Mutating a nanobody against a Streptomyces TetR family regulator

Target sequence: MFYGTLDAEAPDPLRLFQLMVDHAEFNVTQPGLAQMYALLAAEACNEEHPAHAYFRDRYDRVVGFIERCLRHGVANGALRQGIDCNAVAREILAVSDGFQLQWGLSGGHWDMPGALRGYLDRLARTLTTDGRGLAVDS

Starting nanobody sequence: QVQLQESGGGLVQAGGSLRLSCAASGSIERFVLIGWYRQAPGKQRELVAVIKPRKINYADSVKGRFTISRDNAKNTVYLQMDSLRPEDTAVYYCNAFRFLDDVLDYWGQGTQVTVSS

Modelled complex:
Amino acid sequence: MFYGTLDAEAPDPLRLFQLMVDHAEFNVTQPGLAQMYALLAAEACNEEHPAHAYFRDRYDRVVGFIERCLRHGVANGALRQGIDCNAVAREILAVSDGFQLQWGLSGGHWDMPGALRGYLDRLARTLTTDGRGLAVDS
Amino acid sequence: QVQLQESGGGLVQAGGSLRLSCAASGSIERFVLIGWYRQAPGKQRELVAVIKPRKINYADSVKGRFTISRDNAKNTVYLQMDSLRPEDTAVYYCNAFRFLDDVLDYWGQGTQVTVSS
Repeated sequence: MFYGTLDAEAPDPLRLFQLMVDHAEFNVTQPGLAQMYALLAAEACNEEHPAHAYFRDRYDRVVGFIERCLRHGVANGALRQGIDCNAVAREILAVSDGFQLQWGLSGGHWDMPGALRGYLDRLARTLTTDGRGLAVDS
Repeated sequence: QVQLQESGGGLVQAGGSLRLSCAASGSIERFVLIGWYRQAPGKQRELVAVIKPRKINYADSVKGRFTISRDNAKNTVYLQMDSLRPEDTAVYYCNAFRFLDDVLDYWGQGTQVTVSS
């Protein structure tokens, strides 16, 4: 369960996108932890790895949360109908993970949070019913 | 499971002050952000103040009157509200977001602030 409260609803998708950018900003202040998670997740793809089930379940939970936020936006009219919310959720996480990897390989010399914001802004403009993207300041 | 508990709300006359507290059941240093929203009757929930990784954001309507701060040792975030106005009347919610082993967007139960003229 994603909220830790009884009445938690999935956040609106644009709020979620902004939270993911904030998370990227957080990760650049804690490079060791973010890099450790990326490394362990890659190793855990081996089904015999002792952390395989943990990372599989974690990815399922994270994808499920993003997907639910997208479905909430479709249901309330903020996002267009006909979106494959599972596929979009997987894409978002894949881009975020890939950007985290590239940032680590750069030695921290790349504006990864800015790049992620640009990607999510472009994605939002394709998903929203009114064509809007992320707010410039949030 | 992290829980957020707000306190410090109440009735106060315009021009007065209140200090809200948000106590977390776990370490707040691991949160991506933590802050305060409010919701007045018939209105949408709106941001009041939030501590982000590299900045603090305030709503324009409270800037200069409200101050957010945190005490990591007590796992508590505070909202000092000065020069209160009747339009500050709302339920104030603590919010925290974490993305590590799970994606967790925590909300407290809310505390009522009522500012009388």

The target was the C-terminal domain-containing protein of a TetR family transcriptional regulator. The site was largely helical, with Leu19, Phe26, Val62 and Phe65 offering nonpolar surface among the charges of Arg15, Asp22, Glu25, Arg58 and Arg61. Residues are numbered sequentially along each chain, not by an antibody scheme.

All structures and outcomes here were predicted computationally, and none was tested experimentally. Each candidate was made from, and compared with, the best design so far, called the reference.

The first candidate was p.Leu33Ile + p.Phe99Leu. In CDR1, Leu33 lay against target Leu19 and Asp22; in CDR3, Phe99 lay against target His23 and Val62. This variant was a weaker predicted binder than the reference. Ile33 kept both partners, but Leu99 lost Val62, suggesting that position 99 needed more reach, although neither mutation was tested alone.

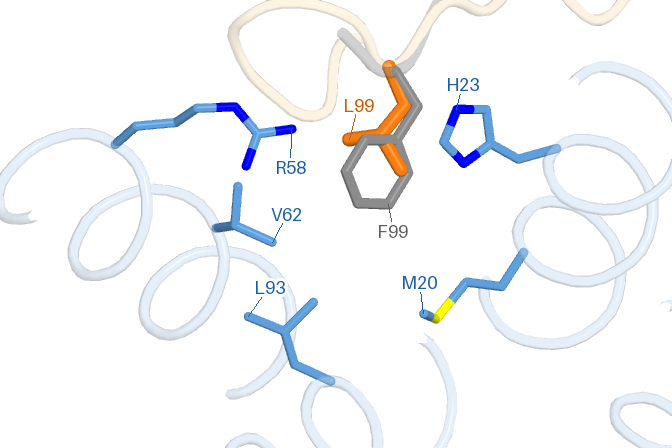
The p.Phe99Leu mutation near target His23 and Val62, with the old side chain gray, the new one orange and target residues blue. Dashes in these pictures mark polar contacts in a single prediction; a bond that most other predictions lack is treated as absent in the text.

The mutation p.Glu29Ser changed a CDR1 residue that only grazed target Phe26. It yielded a binder predicted to be equivalent to the reference, which stayed in place. Serine was just as peripheral, so the charge here probably mattered little.

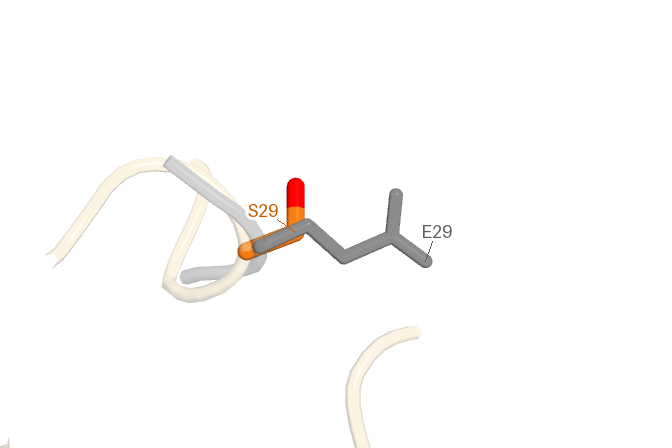
The p.Glu29Ser mutation, with no target residue close enough to draw.

In p.Phe97Trp + p.Tyr106Ser, both in CDR3, Phe97 had rested on target Leu19, while Tyr106 had no steady partner. Predicted affinity decreased. Trp97 also reached target Phe65, but the nanobody shifted and lost hydrogen bonds from its Asn95 to target Arg15 and from its Phe99 backbone to target His23. The larger ring may have displaced the loop.

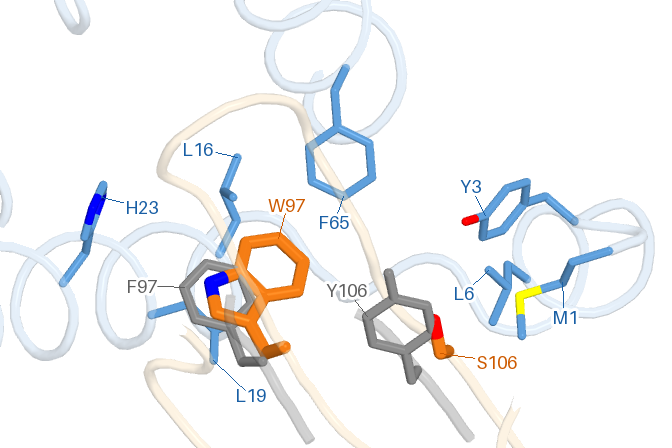
The p.Phe97Trp + p.Tyr106Ser mutations near target Leu6, Leu19 and Phe65.

Next came p.Leu100Ser + p.Val103Ile in CDR3. Leu100 had touched target Tyr37 and bonded through its backbone to target Arg58; Val103 had met target Val62 and Phe65. The candidate was a stronger predicted binder and became the reference. Ser100 kept the backbone bond, Ile103 kept both partners, and nanobody Asp101 gained hydrogen bonds to target Tyr37 and Tyr54. Serine may have made room for Asp101, or isoleucine may have filled the nonpolar patch better.

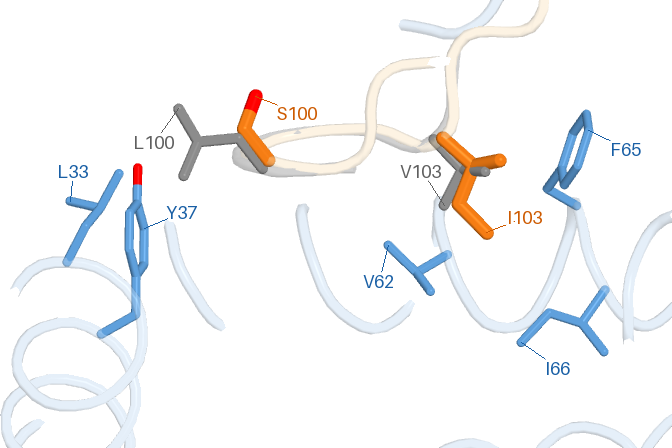
The p.Leu100Ser + p.Val103Ile mutations near target Tyr37, Val62 and Phe65.

The mutation p.Asp102Ser removed a CDR3 salt bridge to target Arg61. It gave a modelled binder on a par with the reference and was not kept. Ser102 hardly reached Arg61, and nanobody Asp101 traded its tyrosine hydrogen bonds for packing on target Tyr54. The bridge seemed dispensable, perhaps because water competes well for exposed charges.

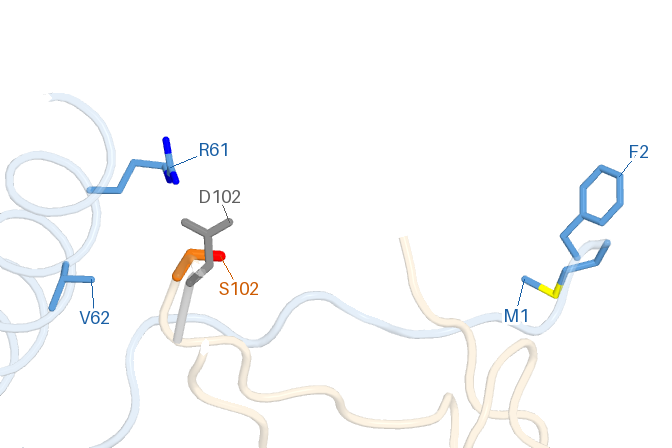
The p.Asp102Ser mutation near target Arg61 and Val62.

With p.Phe97Tyr + p.Phe99Arg, the rings lying on target Leu19 and on target His23 and Val62 were both replaced. Predicted affinity fell sharply. No reliable binding pose emerged, leaving no contacts to interpret. A hydroxyl or a charge would plausibly be costly to bury on this mostly nonpolar surface.

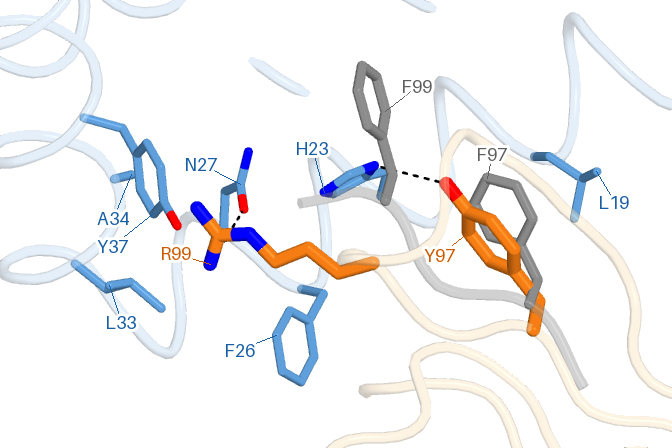
The p.Phe97Tyr + p.Phe99Arg mutations near target Leu19, His23 and Phe26.

The candidate p.Asp101Glu + p.Asp105Thr altered two CDR3 acids: Asp101 had bonded to target Tyr37 and Tyr54, and Asp105 had paired with target Arg15. It was predicted to bind more weakly. Glu101 only brushed Tyr54, Arg58 and Arg61, Thr105 made no salt bridge, and nanobody Asn95 also lost Arg15. Both length and charge may have mattered.

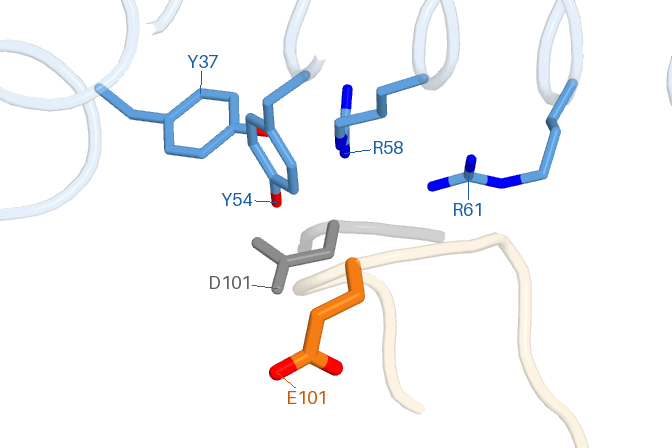
The p.Asp101Glu mutation near target Tyr37, Tyr54, Arg58 and Arg61.

The mutation p.Leu33Phe enlarged the residue facing target Leu19 and Asp22. It yielded a far looser predicted binder. The complex could not be modelled with confidence, perhaps because a rigid ring did not fit where leucine had.

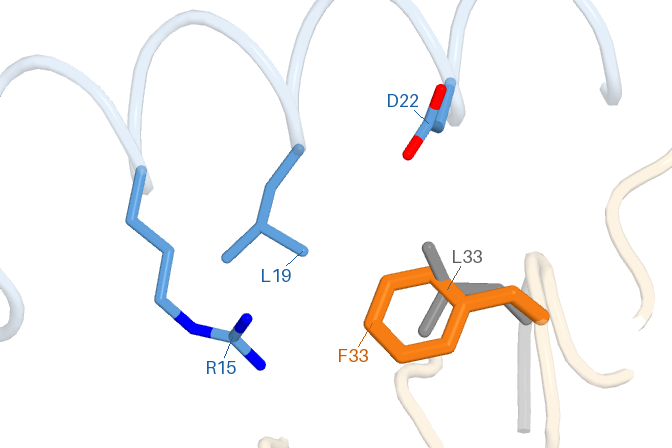
The p.Leu33Phe mutation near target Arg15, Leu19 and Asp22.

In CDR2, p.Pro53Tyr replaced a proline nestled against target Glu25 and Phe26. Expected affinity dropped steeply. Again there was no dependable pose. Proline is compact and restricts the backbone, and tyrosine may have disturbed both the fit and the loop's shape.

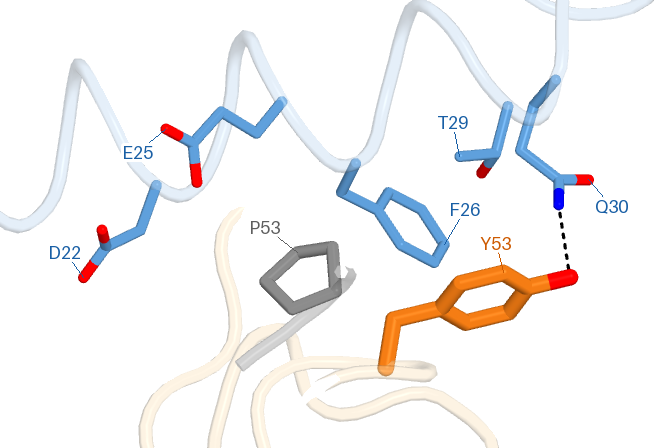
The p.Pro53Tyr mutation near target Glu25, Phe26 and Thr29.

The mutation p.Leu104Gly removed a CDR3 side chain with no lasting target contact. This variant was a stronger predicted binder and became the reference. Gly104 had no steady partner either, but neighboring Asp105 now packed on target Leu19, while Asp101 lost its bond to target Tyr37. The benefit was probably indirect, with glycine letting the loop settle differently.

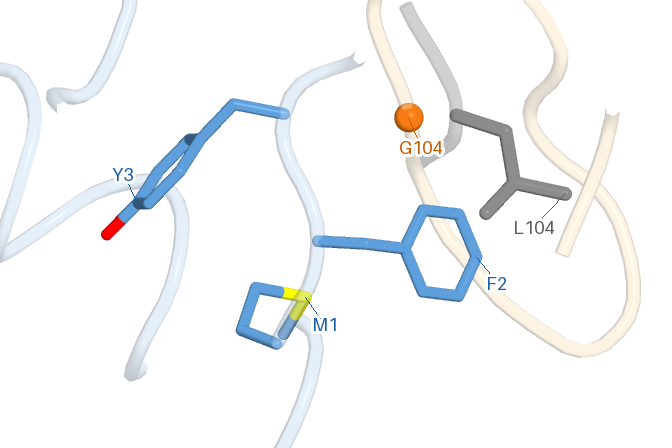
The p.Leu104Gly mutation near target Met1, Phe2 and Tyr3.

In p.Glu29Asp + p.Phe99Trp, Glu29 had skimmed target Phe26, and Phe99 had covered target His23 and Val62. The pair yielded a predicted equal of the reference and was not adopted. Trp99 added target Met20, and nanobody Asp101 gained a salt bridge to target Arg61. However, Asp102 lost its bridge and Ser100 its backbone bond to target Arg58, so gains and losses may have cancelled.

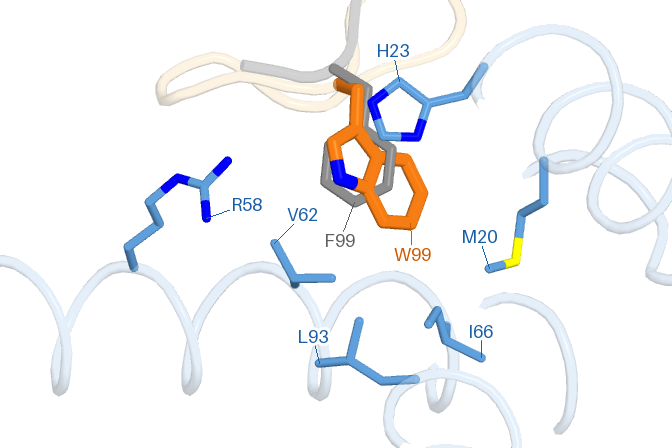
The p.Phe99Trp mutation near target Met20, His23 and Val62.

The candidate p.Arg54Tyr + p.Gly104Asn changed a CDR2 arginine that paired with target Glu25 and leaned on Thr29, along with the glycine that lacked a partner. Predicted affinity decreased greatly. No trustworthy pose was found; losing the charge pair, glycine's flexibility or both could have been responsible.

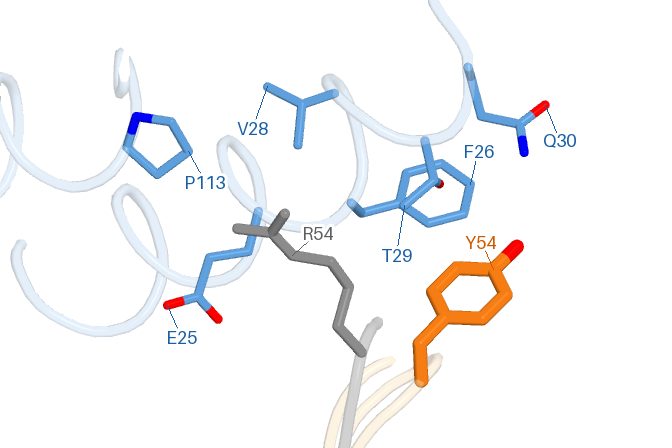
The p.Arg54Tyr mutation near target Glu25, Val28 and Thr29.

In p.Pro53Asn + p.Asp102Gln, Pro53 had contacted target Glu25 and Phe26, and Asp102 had paired with target Arg61. The result was a weaker modelled binder. Asn53 hydrogen-bonded to the Phe26 backbone, but the pose moved, Gln102 had no steady contact, and nanobody Arg54 lost Glu25. Since Asp102 had been replaceable earlier, losing proline was the likelier cause.

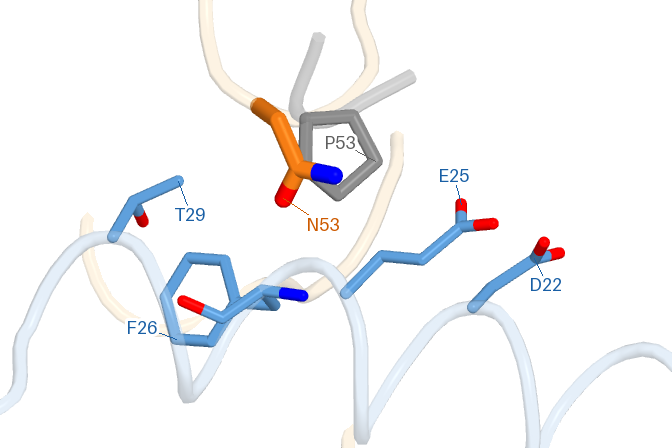
The p.Pro53Asn mutation near target Glu25 and Phe26.

The pair p.Pro53Met + p.Tyr106Trp replaced the same proline at target Glu25 and Phe26, plus a tyrosine without steady contacts. It yielded a looser predicted binder. Met53 touched target Phe26 and Gln30, and Trp106 reached target Leu6, but nanobody Arg54 lost both Glu25 and Thr29. This again suggested that proline positioned its neighbor.

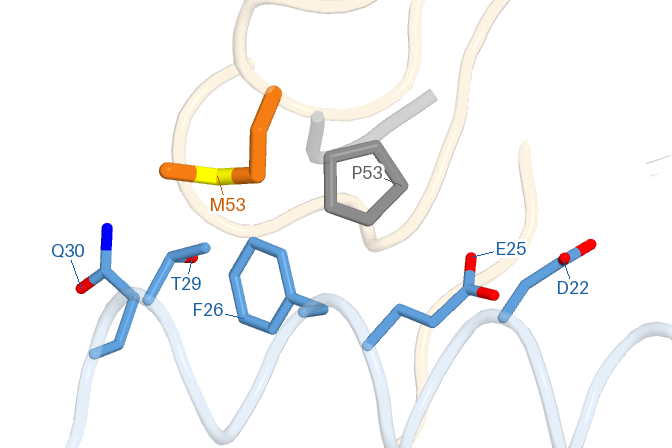
The p.Pro53Met mutation near target Glu25, Phe26 and Gln30.

In p.Arg98Val + p.Phe99Trp, CDR3 Arg98 had made no consistent contact, while Phe99 had rested on target His23 and Val62. Predicted affinity increased, and this became the reference. Trp99 again added target Met20, and nanobody Phe97 reached target Phe65. Nanobody Ser100 exchanged its backbone bond to target Arg58 for another hydrogen bond, and Asp101 bridged to target Arg61. Val98 had no steady partner, so contacts did not readily explain why this pair outdid the earlier Trp99 candidate. Removing a positive charge near an arginine-rich site may have helped.

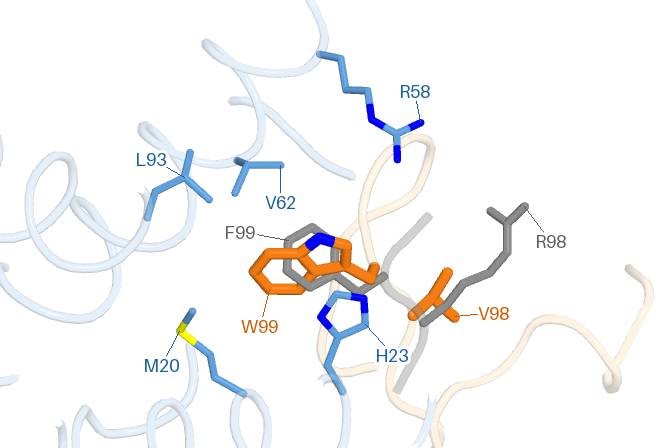
The p.Arg98Val + p.Phe99Trp mutations near target Met20, His23, Arg58 and Val62.

The mutation p.Ser100Trp replaced the serine bonded to target Arg58. Predicted affinity was maintained, and the reference stood. Trp100 spread over target His23, Phe26, Ala34 and Tyr37 and bonded to Asn27, but nanobody Asp101 lost its links to target Tyr54 and Arg61. The added packing apparently only offset those polar losses.

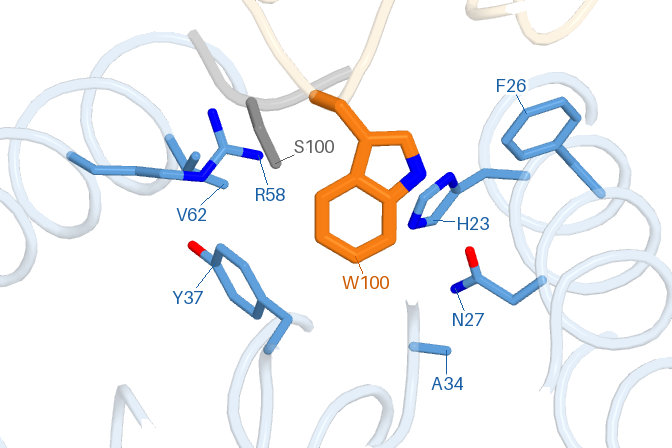
The p.Ser100Trp mutation near target His23, Phe26, Asn27 and Tyr37.

The best design overall carried p.Arg98Val + p.Phe99Trp + p.Leu100Ser + p.Val103Ile + p.Leu104Gly, all in CDR3. It had a confidently modelled interface and was predicted to bind far better than the starting nanobody.

Final nanobody sequence: QVQLQESGGGLVQAGGSLRLSCAASGSIERFVLIGWYRQAPGKQRELVAVIKPRKINYADSVKGRFTISRDNAKNTVYLQMDSLRPEDTAVYYCNAFVWSDDIGDYWGQGTQVTVSS

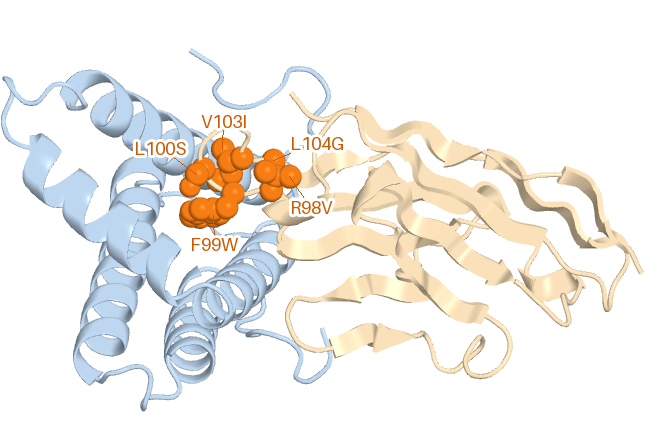
The whole final complex, with the target pale blue, the nanobody pale orange and the mutated side chains as orange spheres.

The predictions favored a nonpolar center on the nanobody: Leu33 and Phe97 on target Leu19, a large aromatic at 99 over target Met20, His23 and Val62, and a branched aliphatic at 103 against target Val62 and Phe65. Around it, the favored design matched charges, with nanobody Lys52 and Arg54 facing target Asp22 and Glu25, Asp101 facing target Arg58 and Arg61, and Asp105 facing target Arg15. Proline was preferred at 53 and glycine at 104, while positions 29, 100 and 102 tolerated some change.

The predictions argued against bulky rings at nanobody positions 33 and 53, against making 97 and 99 polar together, and against mutations that disrupted the charge pairs at 54, 101 and 105. Extra contacts did not by themselves improve predicted binding when existing ones were lost.